Designing a minibinder against a SiaC family phosphoprotein

A helical lysine stands out in this binding site: although charged, it is surrounded by valine, tryptophan and phenylalanine side chains from the starting binder. It belongs to the target, a SiaC family regulatory phosphoprotein from Marinoscillum sp. All structures and binding outcomes here come from computation, and none has been measured in an experiment.

Target sequence: MTTFTTSAPVTPTSAPAEKLILRYVADADMIAAKGRSTGLEVLPAYSQLIEKASKHFEHSNKLNCYFHFSVINASTTKLLFNLFSMLTKETRKGNQVTIYWVVEQDDEDLIDVGLDFKNALNLDFRITIK

Starting binder, 79 residues: NEEETEESILARAARYMAGEGENVEEIVVDSSDDDNDEDVIAWILRQLAEDDEEDDEERRRRKRFLRRFLLWILFFFRR

Predicted starting complex, target first:
């Protein structure tokens, strides 16, 4: 079950498939992702994200990665593990990487996924419960 | 000047997700509800089947993650 808490009664139509938004802001040292990350088409999008993250360190020594998912599938979890593994290698080179894993209070599954990533990786991995 | 606080970073990220901000690159994703667990399960099993000559803590944490991830796929991931 996915729930939202807002100060305004903004409830997007409860469609079965919320879209995935992926954004990269080079001059803010930021990667941000939000929404429903399912389906096979996410593979090319995450490949682009991994490439941009890797090339980002040609011009900066810092990257903040923000993730606020409502749903993820097994393929996304594998792709995230690959991204986080690459970012761990970047920290060994001396680059600063911080992961912000934002989850809703009632989403026990995504809280657990965040904890599993945090425990498995040598990254500054911060879980924020909303 | 000062390093940006965690609260400020999270607030900026939320604004970028709401469509605000400058120089934001959007990576285009087509929507789909299809799920492809079988390839991921096979990948996990290959990783777990590899024998490690060395028993270091990082390798143990990685395998523990993979076992929990496998269980998660089998019992919890379908939505």
């Amino acid at each position: 079950m996915t729930t939202f808490t807002t100060s305004a009664p903004v409830t997007p139509t409860s469609a079965p498939a919320e879209k995935l938004i992926l954004r990269y802001v080079a001059d803010a040292d930021m990667i941000a992702a939000k929404g429903r990350s399912t389906g096979l088409e996410v593979l090319p999008a995450y490949s682009q994200l991994i490439e941009k993250a890797s090339k980002h360190f040609e011009h900066s020594n810092k990257l903040n990665c923000y993730f606020h998912f409502s749903v993820i599938n097994a393929s996304t979890t594998k792709l995230l593990f690959n991204l986080f593994s690459m970012l761990t290698k970047e920290t060994r080179k001396g680059n600063q990487v911080t992961i912000y894993w934002v989850v809703e209070q009632d989403d026990e599954d995504l809280i657990d996924v965040g904890l599993d990533f945090k425990n498995a990786l040598n990254l500054d991995f911060r879980i924020t419960i909303k | 000047n000062e390093e940006e606080t965690e609260e400020s970073i999270l607030a900026r990220a939320a604004r970028y997700m709401a469509g605000e901000g400058e120089n934001v690159e959007e990576i285009v994703v087509d929507s789909s509800d299809d799920d492809n667990d079988e390839d991921v399960i096979a990948w996990i099993l290959r990783q777990l089947a590899e024998d490690d000559e060395e028993d270091d803590e990082e390798r143990r944490r990685r395998k523990r993650f993979l076992r929990r991830f496998l269980l998660w796929i089998l019992f919890f991931f379908r939505r």

That lysine, K78, lies on a helical face of the target covered by the binder's second and third helices. The binder's first helix rests on the target's sheet around M30, Y66 and Y100, and a short binder strand pairs with target L22 and Y24. Every swap is made in the binder. Each variant is built from and compared with the current lead, the best design so far, which is initially the starting binder.

1. Will the target be bound less tightly after E6→N? No, it is predicted to be held about equally tightly. In the first helix, binder E6 rests against target Y100 and forms a salt bridge with target R126. The shorter, neutral asparagine touches and hydrogen-bonds to both, while binder D33 loses its salt bridge to target R36. Hydrogen bonds appear able to stand in for the charge pair at position 6, but the swap is not kept.

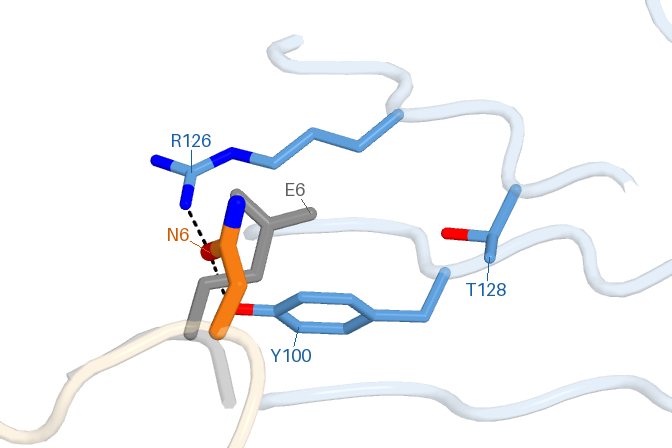
E6→N beside target Y100, R126 and T128, with the old side chain gray, the new one orange and target residues blue. Here and below, any dashes link polar atoms that lie close in one sampled model; the text counts only contacts that most of the models share.

2. What is the verdict on W43→V? Strongly detrimental, by prediction. Binder W43, in the second helix, lies against target K78, and with valine the binder cannot be placed reliably on the target. A broad indole ring can cover a lysine's hydrocarbon stem and interact favorably with its charge. Valine probably lacks the reach and surface to replace it, and W43 stays.

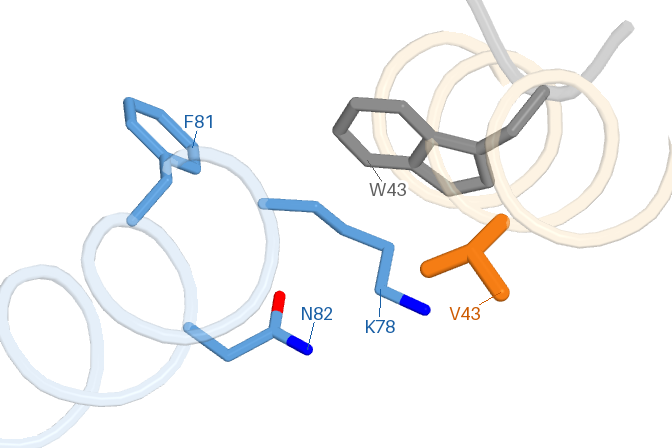
W43→V with target K78, F81 and N82.

3. Should the combination of I9→R, N23→R, E25→Q and R68→Y be avoided? Not necessarily; its computed effect is neutral. Binder position 9 lets go of target N64 and Y100, position 23 loses its hydrogen bond to target D27, and position 68 loses its salt bridge to target D116. Binder Q25 keeps the backbone pairing with target Y24 and meets target K52 through a hydrogen bond in place of a salt bridge. New contacts along the strand, including a backbone bond from binder V29 to target L20, may offset the losses. The current lead stands.

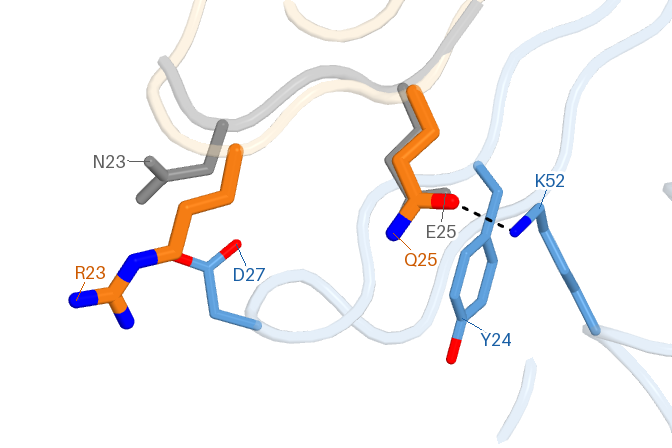
E25→Q and N23→R with target Y24, D27 and K52.

4. Which label fits V24→W, R61→H, F69→M and I73→Y together: beneficial, detrimental or neutral? Neutral, in the model. Binder W24 keeps contact with target R23 but gives up V25. In the third helix, H61 and Y73 still meet target A120 and A74 respectively, while M69 retains target T77 and K78 but leaves A74. The binder's strand gains some contacts and sheds others. The group seems to rearrange the interface without improving it, and is set aside.

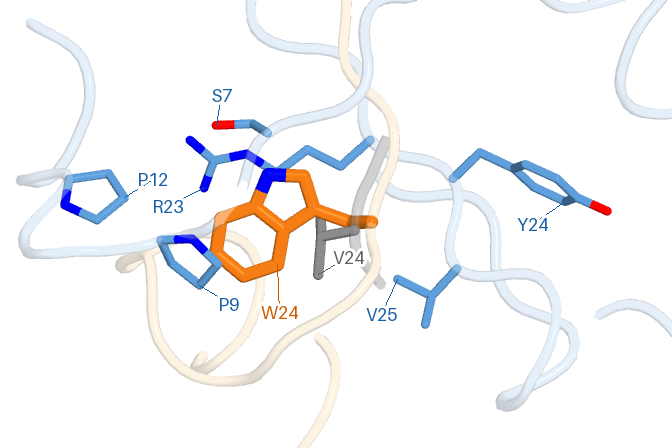
V24→W with target residues including R23, Y24 and V25.

5. Is the variant with A13→V, V40→I, F65→R and F77→L a stronger or weaker binder than the current lead? It is predicted to be far weaker, and is dropped. Beforehand, binder A13 sits against target M30 and Y66, binder V40 against target A74, S75 and K78, and binder F65 against target F81, D116, F117 and A120. Binder F77 has no lasting partner. The variant yields no dependable bound structure. Crowding at 13 or 40 is plausible, as is the cost of a charge in the largely nonpolar site at 65, but no single swap can be blamed.

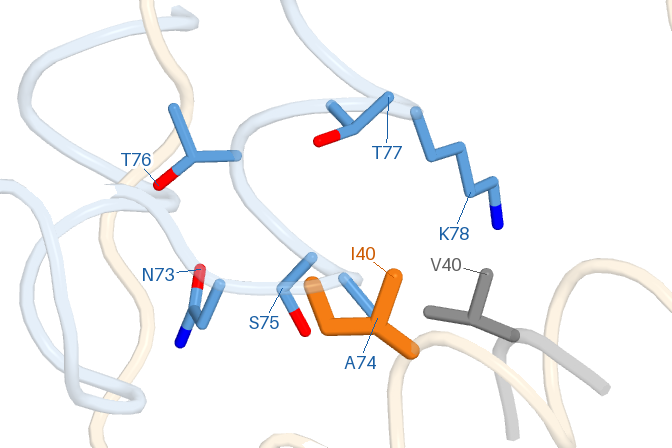
V40→I with the two designs overlaid, beside target N73 through K78.

6. Would the W43→R variant be preferred over the current lead for engaging the target? No, the current lead is expected to bind far better, and remains in place. The ring that lay on target K78 is gone, and again no trustworthy binding arrangement emerges. Arginine is long, but it would bring a positive charge close to the lysine. Since small, nonpolar valine also fares badly, the likeliest common cause is the loss of tryptophan's aromatic surface.

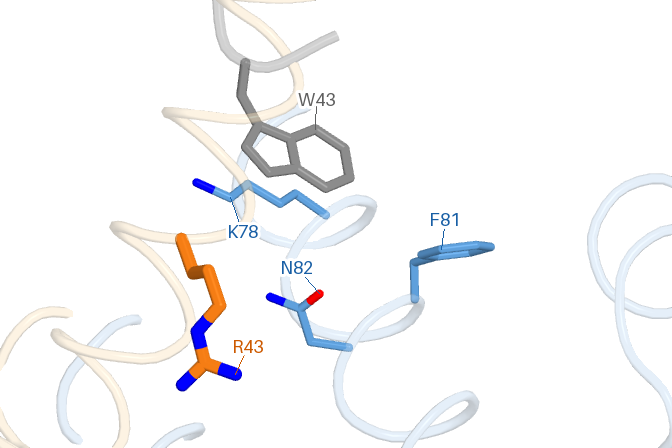
W43→R with the two designs overlaid, beside target K78, F81 and N82.

7. Will the target be bound less tightly after I27→N? No, more tightly, according to the prediction. On the binder's strand, I27 pairs its backbone with target L22 and nestles among target L22, A45, Q48 and L49. Asparagine keeps the pairing and the A45 contact, and hydrogen-bonds to Q48. Nearby, binder V28 now reaches target K19 and I21, and binder V29 trades its packing on target L20 and L22 for a backbone bond to L20. The benefit may come from longer strand pairing as much as from the new side chain. This variant becomes the current lead.

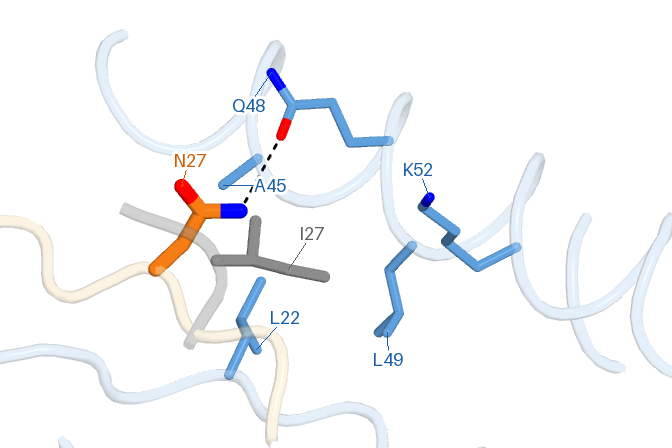
I27→N with target L22, A45, Q48, L49 and K52.

8. What is the verdict on I9→F? Neutral for modelled binding. Binder I9, in the first helix, touches target N64 and Y100. Phenylalanine keeps these and extends to target M30 and Y66, while binder M17 slips off target A33. The sheet seems to have room for a ring, yet covering more of it brings no clear advantage, so I9 is retained.

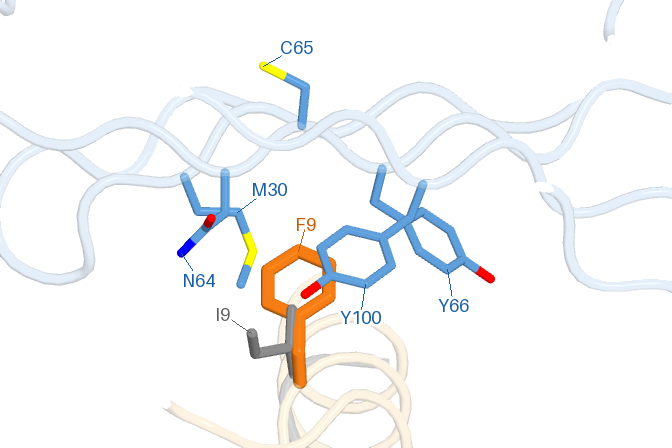
I9→F with target M30, N64, C65, Y66 and Y100.

9. Should M17→A be avoided? No, it boosts predicted binding. Binder M17 stretches from the first helix across target I21, A32, A33 and K34, and its backbone hydrogen-bonds to target R23. Alanine keeps only the K34 contact, and binder E6 also loses a hydrogen bond to target T128. These losses do not explain the improvement, although a smaller side chain might let the helix settle more easily. A17 joins N27 in the current lead.

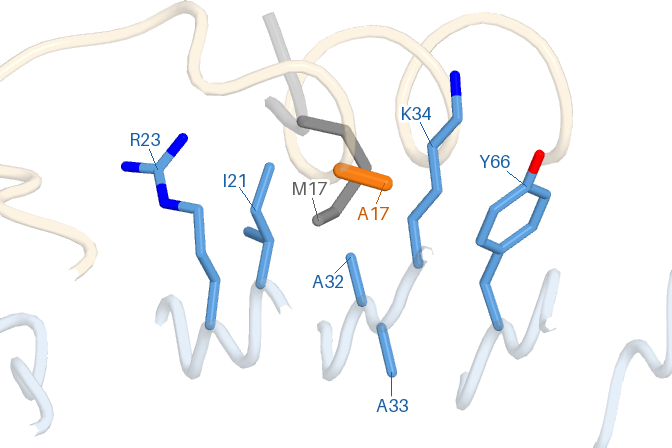
M17→A with target I21, R23, A32, A33, K34 and Y66.

10. Is the set A13→G, N27→M, D30→E and L66→F beneficial, detrimental or neutral? Beneficial, as computed. In the current lead's model, binder N27 now only grazes target L20. Methionine restores the backbone pairing with target L22 and fills the mostly nonpolar patch of L22, A45, Q48 and L49. In the third helix, F66 reaches target F81, where leucine had no stable contact. The longer E30 keeps the binder loop's salt bridge to target K19 and also lies against that residue. Binder G13 largely withdraws from target M30 and Y66, while binder R12 picks up M30. Better packing could account for the gain, though no swap is tested alone. All four are carried forward.

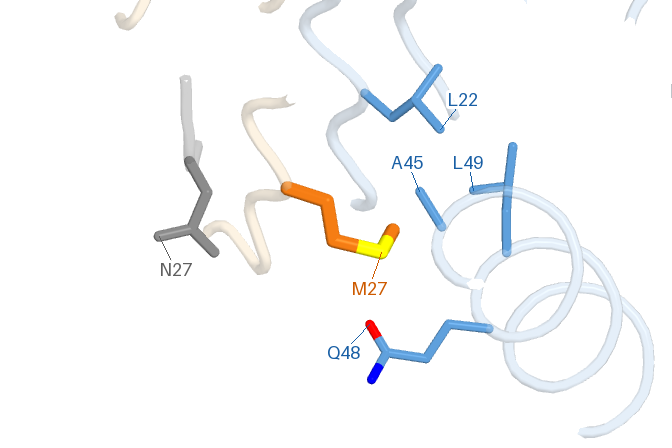
N27→M with the two designs overlaid, beside target L22, A45, Q48 and L49.

11. Is the R61→F variant a stronger or weaker binder than the current lead? Weaker, the model predicts. Binder R61, in the third helix, leans on target A120, whereas phenylalanine only brushes N119 and A120. Histidine kept the A120 contact in variant 4, amid other swaps, so a ring is not necessarily excluded. This spot may suit a polar side chain that can stay against the target helix. R61 remains.

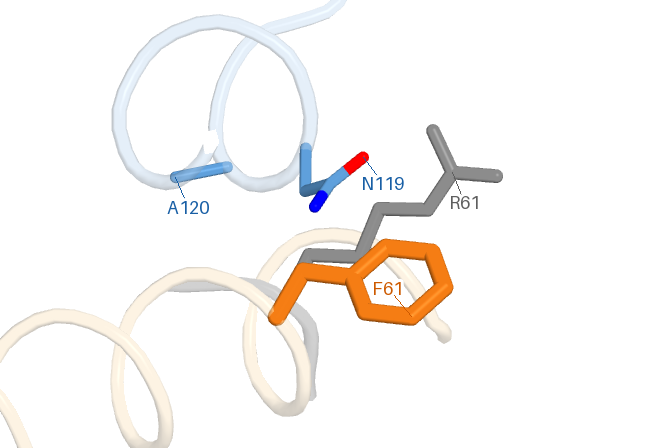
R61→F with target N119 and A120.

12. Would the V24→Y variant be preferred over the current lead for engaging the target? No; neither is expected to bind better. From the loop before the binder's strand, valine and tyrosine both touch target R23 and V25. The larger ring finds no new partner, and neighboring binder N23 loses its hydrogen bond to target D27. Valine appears sufficient and is kept.

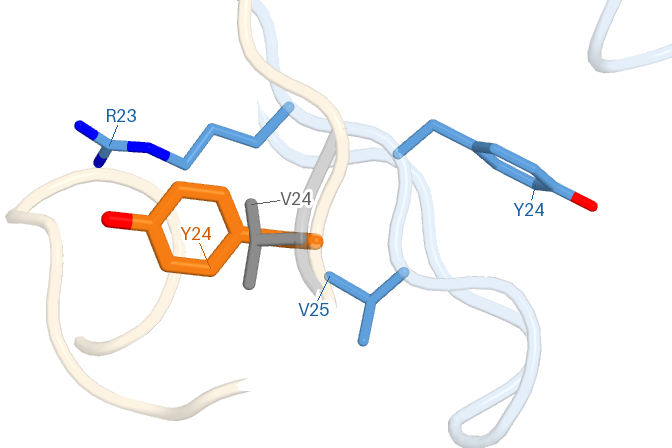
V24→Y with target R23, Y24 and V25.

13. Will the target be bound less tightly after D34→E? No, modelled binding is about equally tight. Binder loop residue D34 makes backbone hydrogen bonds with target G39 and L40, but its negative charge lies near target E41. Glutamate preserves the bonds and removes that close approach, while binder F77 gains contact with target A74. The even result suggests that the backbone matters more here than the possible repulsion. The current lead is unchanged.

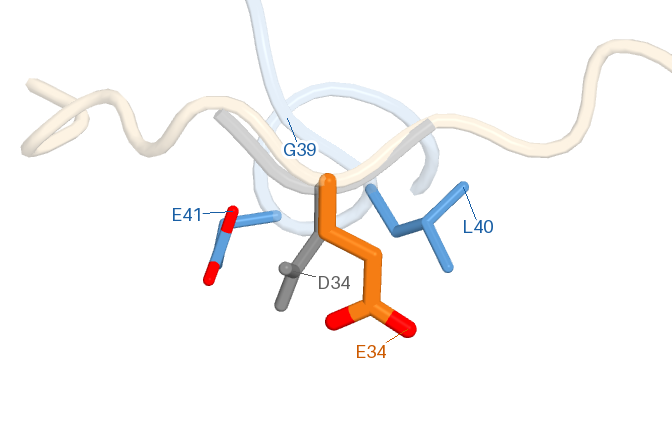
D34→E with target G39, L40 and E41.

14. What is the verdict on F76→I? The prediction is neutral. Neither side chain makes a lasting target contact from this position late in the third helix, which probably explains why exchanging one nonpolar residue for another matters little. Elsewhere, binder D34 loses its backbone bond to target L40 at no evident cost. The swap is not adopted.

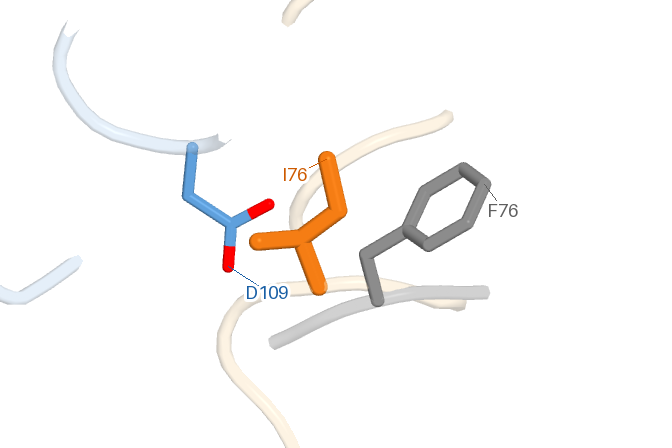
F76→I with target D109.

15. Should E58→Q be avoided? Not necessarily; computed binding stays about level. Removing the charge from this third-helix residue breaks its salt bridge with target R92, leaving glutamine in only glancing contact with target A120 and N122. Binder R61 meanwhile gains a hydrogen bond to N122. Either that bond compensates or the salt bridge contributes little. The current lead keeps E58.

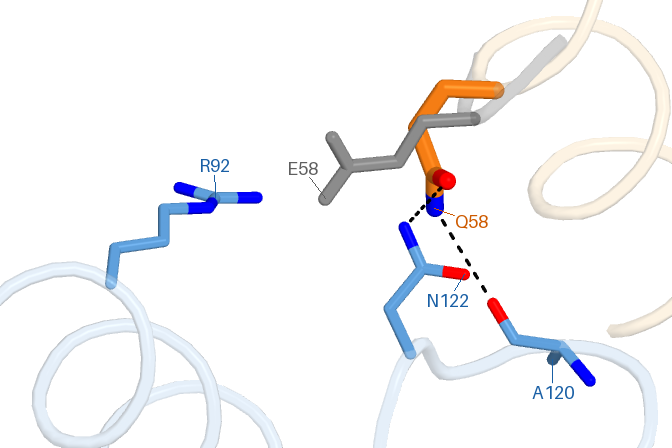
E58→Q with target R92, A120 and N122.

16. Which label fits V24→M: beneficial, detrimental or neutral? Neutral, by prediction. Methionine lies against target R23 and V25 just as valine does, and the backbone of binder A17 gains a hydrogen bond to R23. Together with tyrosine, and tryptophan in a combined variant, this suggests a loop position that accepts bulk without rewarding it. V24 stays.

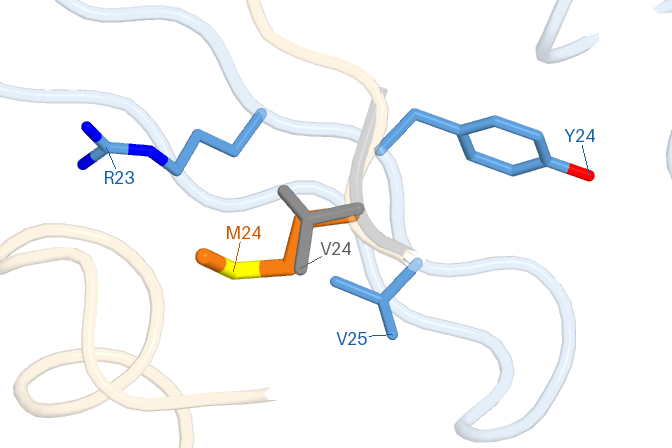
V24→M with target R23, Y24 and V25.

The best design overall is variant 10, which has a confidently modelled interface and is predicted to bind far better than the start. It carries A13→G, M17→A, I27→M (by way of asparagine), D30→E and L66→F.

Final sequence: NEEETEESILARGARYAAGEGENVEEMVVESSDDDNDEDVIAWILRQLAEDDEEDDEERRRRKRFFRRFLLWILFFFRR

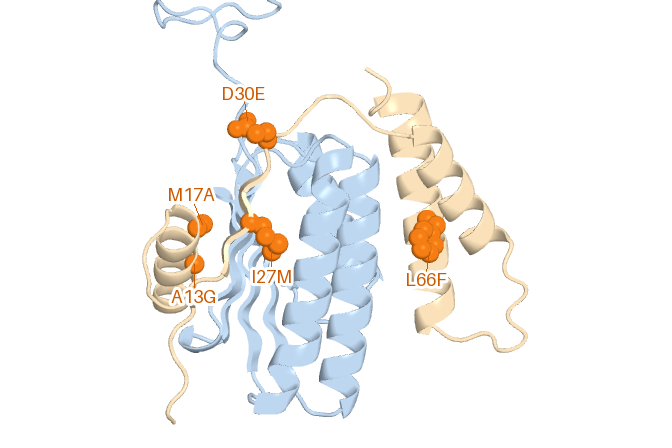
The whole final complex, with the target pale blue, the binder pale orange and the side chains that differ from the start as orange spheres.

On the target's helical face, the predictions favor aromatic cover. Binder W43 lies over target K78 and F81 and has the clearest support from single swaps. Binder F65 and F66 also meet F81, while nonpolar V40, F69 and I73 gather around target A74. Along the target's sheet edge, the favored design pairs the backbones of binder residues 25, 27 and 29 with target Y24, L22 and L20. Position 27 can offer asparagine to target Q48 or, as part of a larger change, methionine to the surrounding patch, and an acidic residue at 30 meets target K19. In the first helix, I9, L10 and Y16 supply packing, alanine is preferred to methionine at 17, and glycine is accommodated at 13.

The predictions argue against valine or arginine at 43, phenylalanine at 61, and the combination of A13→V, V40→I, F65→R and F77→L. They show no clear benefit from extra bulk at binder positions 9 or 24, and little dependence on the charges at 6 or 58 taken singly.